User: The target is a response regulator from Thermus, possibly just one domain of it: MRWAWVVDDSPERYEVLGLFLQSRWGVEAVRFSPEVPEDFGEAWVVSLDYHLAGCTALEALKRLPPERLAGRLYVVHSTAGLEATLLEDWLRKQGLEVIRYPYTLIRMEVRPKRRLGRSGPVQPPG

The starting design is a 66-residue minibinder: SILAEFEAEVREELAAEGAEEGTEVEVRRVTDPEGYEEIRFRVRGSRRARRIYRRTLRRFLRRYYQ

The predicted pose of the binder on its target:
């Protein structure tokens, strides 16, 4: 089974990130955590925010053994420009495959068309 | 939710294409016993039903990006 793992401490983003990852890489399930786990397991794709509740994703990834990072695609979905670049560069220096895809662009790709008479910036109930 | 809207559109497309019968679709958010959130994307059915699912997903996303 093809999995993705999302590291992001904003649960309101999870459905958008899940649909995006399913659409782009055909994953059958997406697991979410607010922090970098000790092991991403068999995940094919890992999508990362930079700022997490207790530390940055970069700090947390540096604590992991390199073999736990290998063998998958990393997506940096942080919108923090400099910080996203730092994470992206570090991942590439580890020899990992990395792309940058900010959440603001992901959200635009996944946001459903309004059908129920919503006005302006008000989001429909989910 | 956006997942519910997507699932509804998949079911509409399957019905419109005559492929709804015998097709299982599950798109939902769950919490496992360890507390991790998970979204499952399950479609089981004919090759045609799975093609309809994938096409619907691409169209769903493009409609809201463009």
């Amino acid at each position: 089974m093809r999995w993705a793992w999302v590291v992001d401490d904003s649960p309101e983003r999870y459905e958008v990130l899940g649909l995006f990852l399913q659409s782009r890489w055909g994953v059958e399930a997406v697991r979410f955590s607010p922090e970098v786990p000790e092991d991403f397991g068999e995940a094919w794709v890992v999508s990362l925010d930079y700022h997490l509740a207790g530390c940055t994703a970069l700090e947390a990834l540096k604590r992991l053994p390199p073999e736990r990072l290998a063998g998958r695609l990393y997506v940096v979905h942080s919108t923090a420009g400099l910080e996203a670049t730092l994470l992206e560069d570090w991942l590439r220096k580890q020899g990992l495959e990395v792309i940058r895809y900010p959440y603001t662009l992901i959200r635009m790709e996944v946001r459903p068309k309004r059908r129920l008479g919503r006005s302006g910036p008000v989001q429909p109930p989910g | 939710s956006i997942l519910a809207e997507f699932e509804a559109e998949v079911r509409e497309e399957l019905a419109a294409e005559g492929a709804e019968e015998g097709t299982e679709v599950e798109v939902r958010r769950v919490t496992d016993p360890e507390g991790y959130e998970e979204i499952r994307f399950r479609v089981r059915g004919s090759r045609r039903a799975r093609r309809i699912y994938r096409r619907t997903l691409r169209r769903f996303l493009r409609r809201y990006y463009q």

Where do they meet?

Model: The binder's second strand pairs with the target's strand at Val30 and Phe32, while its two helices lie against the target helix running through Glu15, Leu19 and Ser23. All structures and outcomes here are model predictions, so experiments might disagree. Each candidate is compared with the parent sequence, the best design so far.

User: In what direction, if any, would D32Y+Y65F move binding?

Model: Downward, the predictions say. Binder position 32 loses its faint touch with target Arg31, while Phe65 stays against target Glu109 and adds Met108. These small changes don't explain the decline.

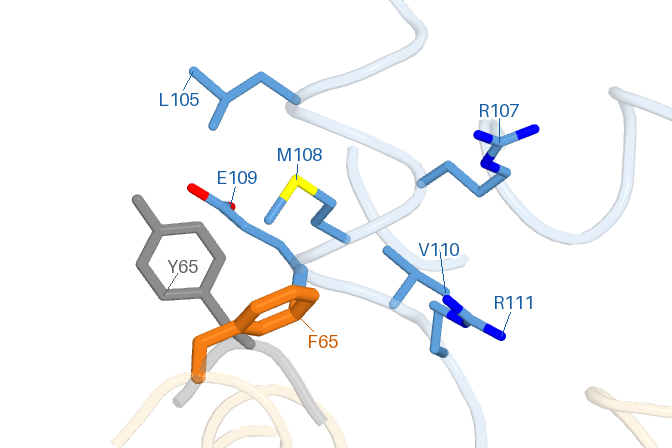
Y65F near target Met108 and Glu109, with the old side chain gray, the new one orange and target residues blue. The close-ups each come from a single predicted structure, whose polar contacts are dashed; the text goes by what most predictions agree on, which may be fewer bonds.

User: Explain what D32N does to binding.

Model: It enhances predicted binding, and this candidate becomes the parent sequence. On the binder's first strand, Asn32 only grazes target Arg31, as aspartate did. A negative charge is gone, but the contacts don't show why that helps.

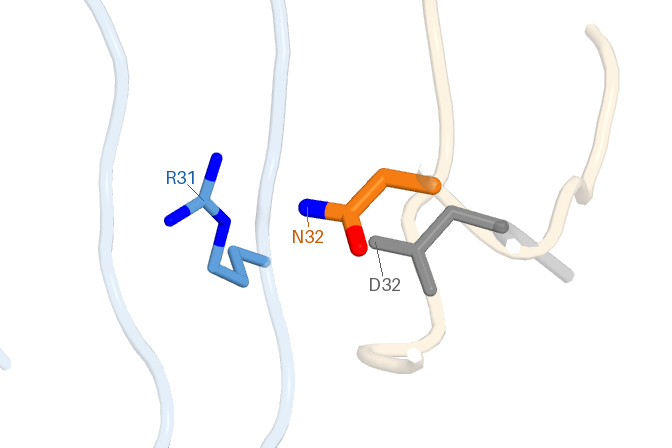
D32N beside target Arg31.

User: Quick sanity check on E38D+F41A+Y53L: gain, loss, or wash?

Model: A large predicted loss. Asp38 keeps the salt bridge to target Arg31. Ala41 keeps the strand pairing but cannot cover target Gly18, Leu19 and Gln22 as phenylalanine does, and Leu53 lacks tyrosine's hydrogen bond to Gln22. The missing ring at 41 is a plausible cause, though not isolated here.

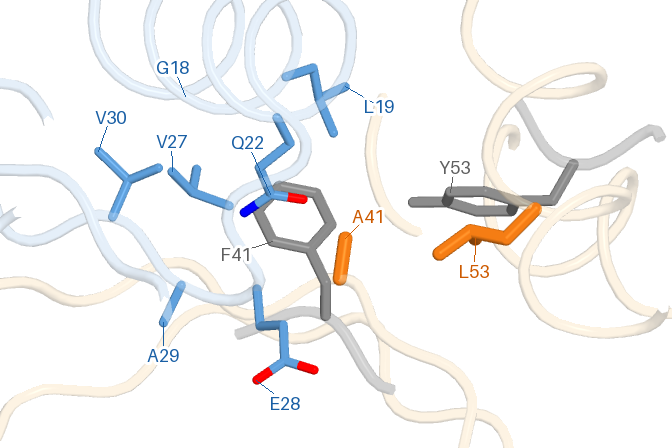
F41A and Y53L near target Gly18, Leu19 and Gln22.

User: For F41D, indicate the direction of any change in binding.

Model: Sharply downward in the model. Asp41 retains its backbone bond to target Glu28 but loses Gly18 and Leu19, and the binder repositions. Glycine leaves room on a helix surface, and a short, charged side chain probably fills it poorly, especially beside an acidic residue.

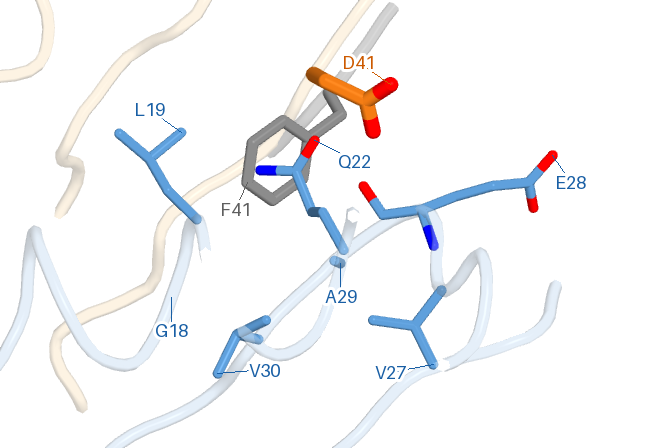
F41D near target Gly18, Leu19 and Glu28.

User: Is binding preserved, improved, or reduced following R62Y?

Model: Preserved, as computed. Neither residue at this spot on the binder's second helix engages the target consistently, so the parent sequence stays.

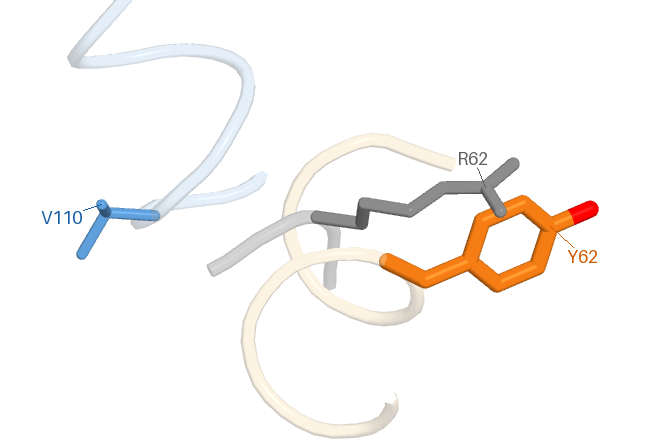
R62Y with target Val110.

User: Is binding better after L3T+F41M+R63K, or not?

Model: Not better; it is predicted to be about unchanged, so nothing carries forward. Met41 covers target Gly18, Leu19 and Gln22 and reaches Val30, suggesting that a long hydrophobic chain can stand in for the ring. Thr3 gives up target Leu19 but hydrogen-bonds to Glu15. Position 63 stays out of contact.

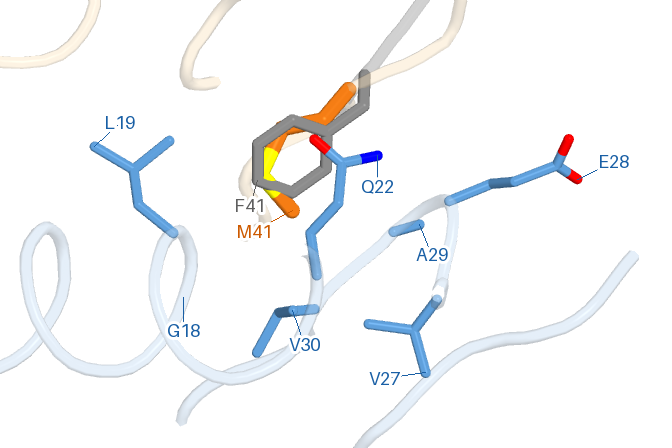
F41M near target Gly18, Leu19, Gln22 and Val30.

User: Which way, if any, would R58M move binding?

Model: It is expected to stay put, and so does the parent sequence. Either side chain merely brushes target Ser23 from the binder's second helix.

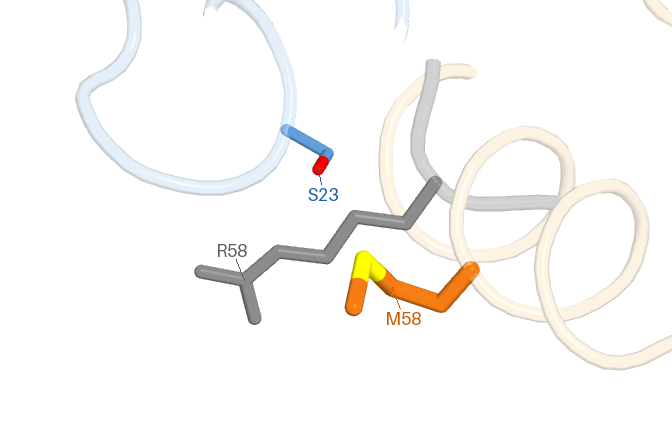
R58M beside target Ser23.

User: Explain what E34F+E38S does.

Model: It impairs predicted binding. Both binder glutamates, one in a loop and one on the pairing strand, form salt bridges with target Arg31. Phe34 makes no lasting contact and Ser38 hardly reaches the target, so losing that charge pairing is the likely cost.

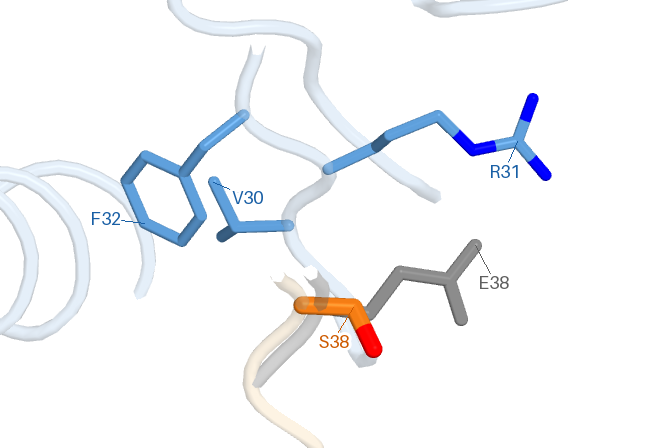
E38S near target Val30, Arg31 and Phe32.

User: L3T+I39V+Y64F: gain, loss, or wash?

Model: A predicted gain, giving a new parent sequence. Thr3 trades target Leu19 for a side-chain hydrogen bond to Glu15. The smaller Val39 lets go of Glu15 but keeps target Phe32 and the backbone bond to Val30. Phe64 meets target Val16, whereas the parent's tyrosine has no stable partner, and binder Phe60 gains Leu19. Added hydrophobic contact may help, but no single replacement can take the credit.

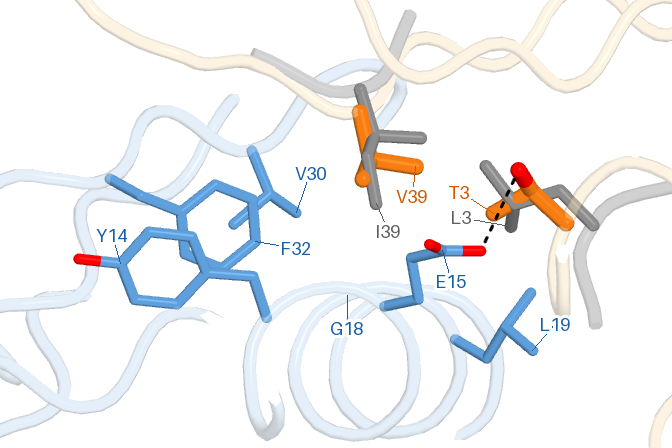
I39V and L3T near target Glu15, Leu19, Val30 and Phe32.

User: For E37Q+E38L, which direction does binding take?

Model: Steeply downward in the predictions, with no reliable placement of the binder. In the parent sequence, Glu37 rests against target Tyr14 and pairs with Phe32's backbone, while Glu38 bridges to Arg31. Removing both charges may undermine this strand, but the new contacts are unknown.

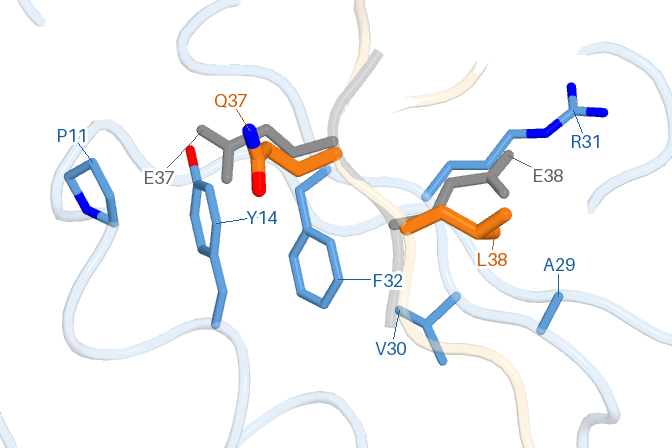
E37Q and E38L near target Tyr14, Arg31 and Phe32.

User: Is binding preserved, improved, or reduced following T3L+E7L?

Model: Improved, by prediction, and this becomes the parent sequence. Restoring Leu3 recovers target Leu19 at the expense of threonine's hydrogen bond. Position 7, also on the first helix, has no regular partner before or after. The binder resettles, bringing its Ile2 to target Val16, Leu61 to Phe20 and Arg63 to Met108. The benefit may come from this broader fit.

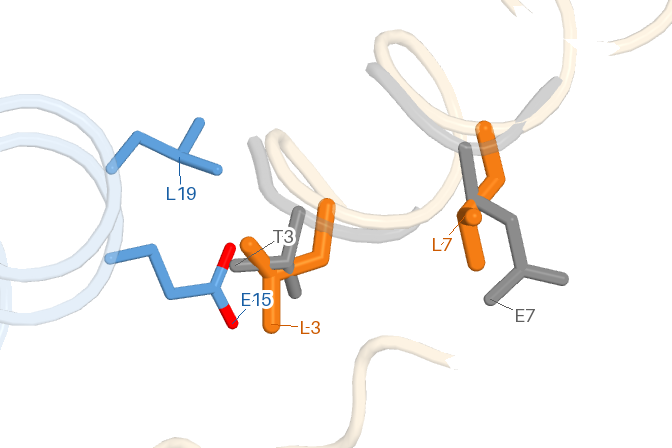
T3L and E7L near target Glu15 and Leu19, with the old binder laid onto the new pose.

User: Is binding better after E37Y, or not?

Model: No, it is predicted to be far worse. Tyr37 keeps target Tyr14 and the backbone pairing, and even adds side-chain contact with Phe32. But the binder moves, and its Arg29 loses target Pro11, Tyr14 and Glu15. Glutamate may be holding that arginine in place.

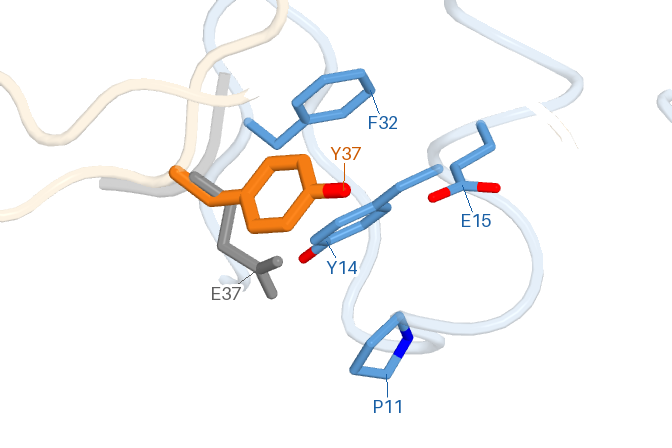
E37Y near target Pro11, Tyr14, Glu15 and Phe32.

User: In what direction would F60M+R63Q move binding?

Model: Downward, as modelled. Position 60 leaves target Leu19 for Arg111 and Pro112. Gln63 loses target Met108, although it also removes a positive charge near Arg118. As the binder shifts, its Leu61, Phe64 and Tyr65 lose target Phe20, Val16 and Tyr101 respectively, suggesting a poorer seat for the second helix.

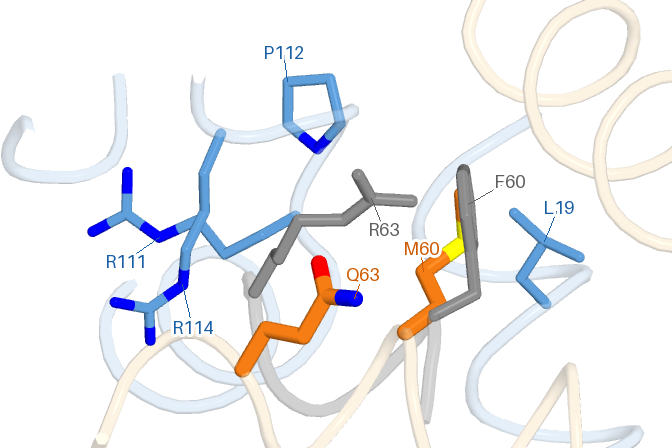
R63Q and F60M near target Leu19, Arg111 and Pro112, with the old binder laid onto the new pose.

User: Explain what E5A+E37R does to binding.

Model: It is expected to impair it. Ala5 forfeits a salt bridge to target Arg118. Arg37 keeps glutamate's contacts, yet the binder moves and its Arg29 again leaves target Pro11, Tyr14 and Glu15. That echoes E37Y, though either replacement could contribute.

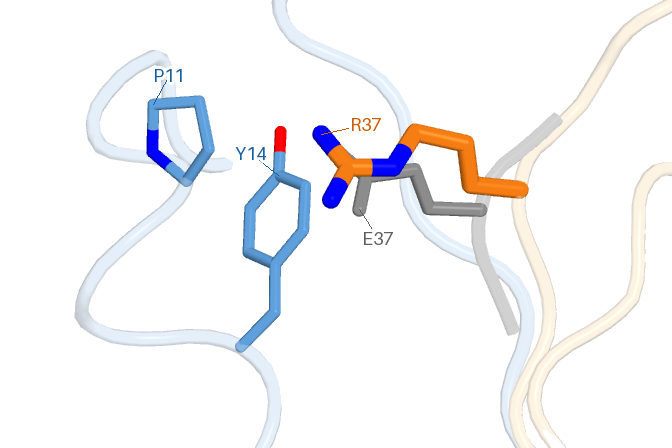
E37R near target Pro11 and Tyr14.

User: Quick check on S1P+E12Q+F64W: gain, loss, or wash?

Model: A computed loss. Binder position 1 still skims target Glu15, and position 12 stays clear. Trp64 keeps target Val16 but loses Arg107, while binder Leu61 and Arg63 part from Phe20 and Met108. The larger ring may fit less well, though it is not tested alone.

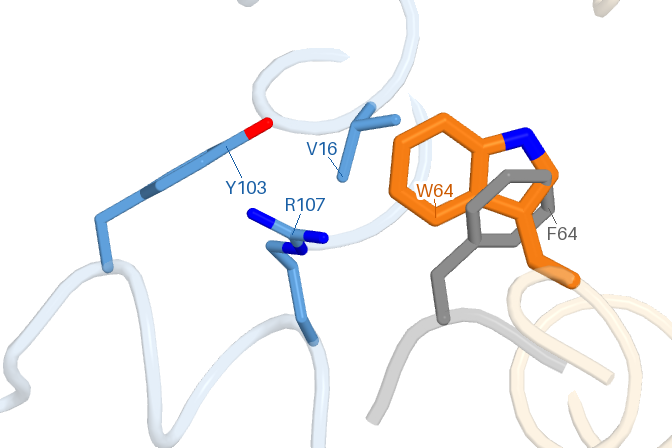
F64W near target Val16, Tyr103 and Arg107, with the old binder laid onto the new pose.

User: For I2N+L3F+Y65L, indicate the direction of any change.

Model: Downward: predicted binding deteriorates greatly. Asn2 loses target Val16, while Phe3 keeps leucine's partners. Tyr65, near the binder's end, nestles among target Val16, Phe20, Tyr101 and Tyr103; Leu65 reaches only Arg107. The binder also shifts and its Arg29 disengages. Leaving that largely aromatic patch probably contributes.

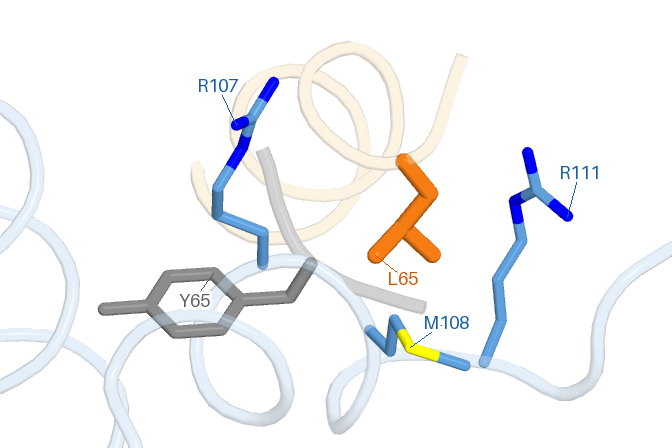
Y65L near target Arg107 and Met108, with the old binder laid onto the new pose.

User: Is binding preserved, improved, or reduced following F41N?

Model: Greatly reduced in the model, which finds no trustworthy arrangement for the complex. Asparagine is uncharged, so together with F41D this suggests that the surface around target Gly18 and Leu19 needs hydrophobic bulk.

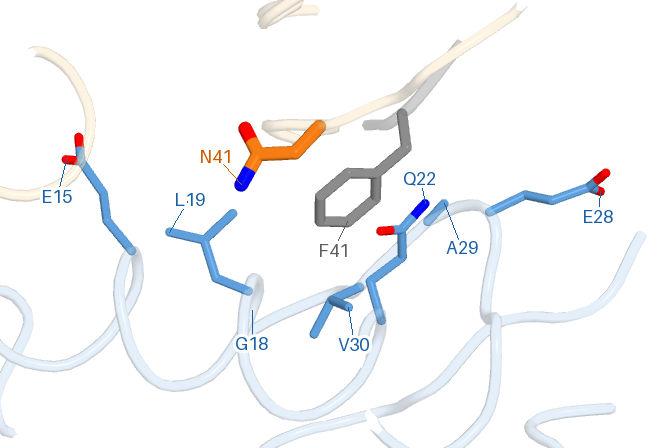
F41N near target Gly18, Leu19 and Gln22, with the variant laid onto the earlier design's pose.

User: Is binding better after E12N, or not?

Model: Not better; it is computed to be about the same, and the parent sequence stays. Neither residue holds the target. Elsewhere, binder Tyr65 gains target Leu105 and Ile106, while Phe41 loses Gly18 and Arg63 loses Met108, so individual contacts can come and go at little net cost.

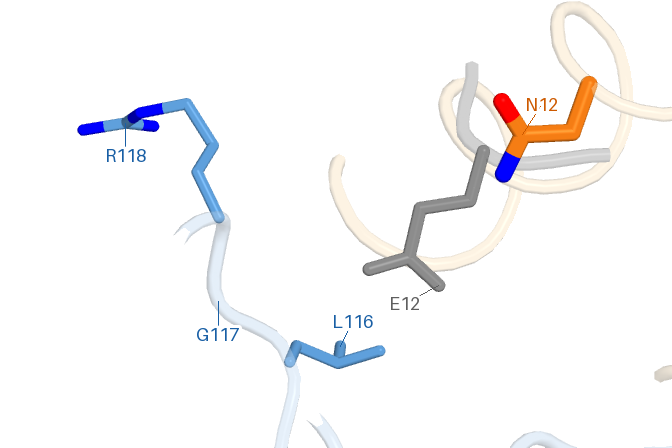
E12N with target Leu116, Gly117 and Arg118.

User: Which way would R29H+N32K move binding?

Model: Downward, by prediction. From the binder's first strand, Arg29 hydrogen-bonds to target Pro11's backbone, lies against Tyr14 and forms a salt bridge with Glu15. The shorter, mostly neutral histidine keeps only Glu15, through contact and a hydrogen bond. Lys32 loses touch with target Arg31, and binder Glu34 loses its bridge there. Either replacement could be responsible.

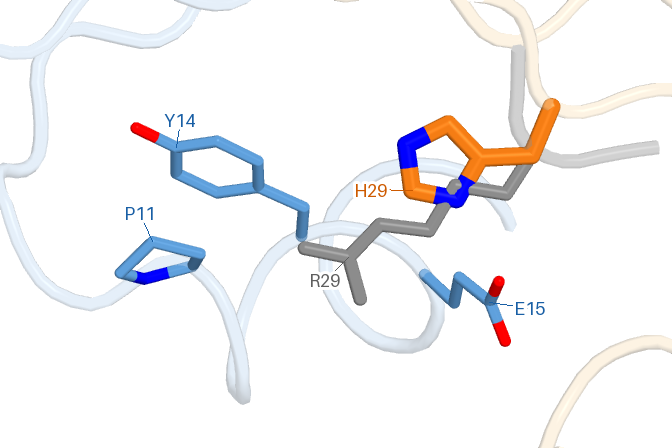
R29H near target Pro11, Tyr14 and Glu15.

User: Which design comes out best, and what does this target want?

Model: The best carries E7L+D32N+I39V+Y64F. It has a confidently modelled interface and is predicted to bind far better than the start: SILAEFLAEVREELAAEGAEEGTEVEVRRVTNPEGYEEVRFRVRGSRRARRIYRRTLRRFLRRFYQ

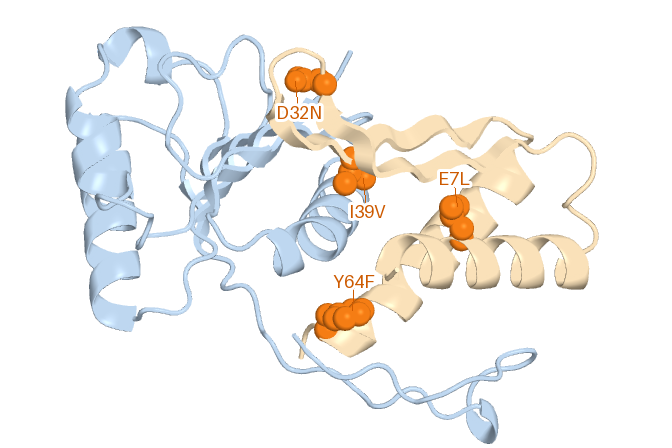
The final complex, target pale blue and binder pale orange, with side chains that differ from the start as orange spheres.

The predictions favor a binder strand paired with target Glu28, Val30 and Phe32, carrying a large hydrophobic residue at 41 over Gly18 and Leu19. Phenylalanine suits it, and methionine appears tolerated. They also favor keeping Glu37, Arg29 reaching toward target Glu15, and acidic residues at 34 and 38 facing target Arg31. Neutral asparagine beats aspartate at binder position 32.

On and just beyond the binder's helices, the favored design uses hydrophobic Ile2, Leu3, Phe60, Leu61, Phe64 and Tyr65 to cover target Val16, Leu19, Phe20 and nearby tyrosines, though that evidence comes from combined replacements. Binder positions 12, 58 and 62 accept the changes tried. The predictions argue against short polar residues at 41, replacing Glu37, and removing the acidic partners of target Arg31.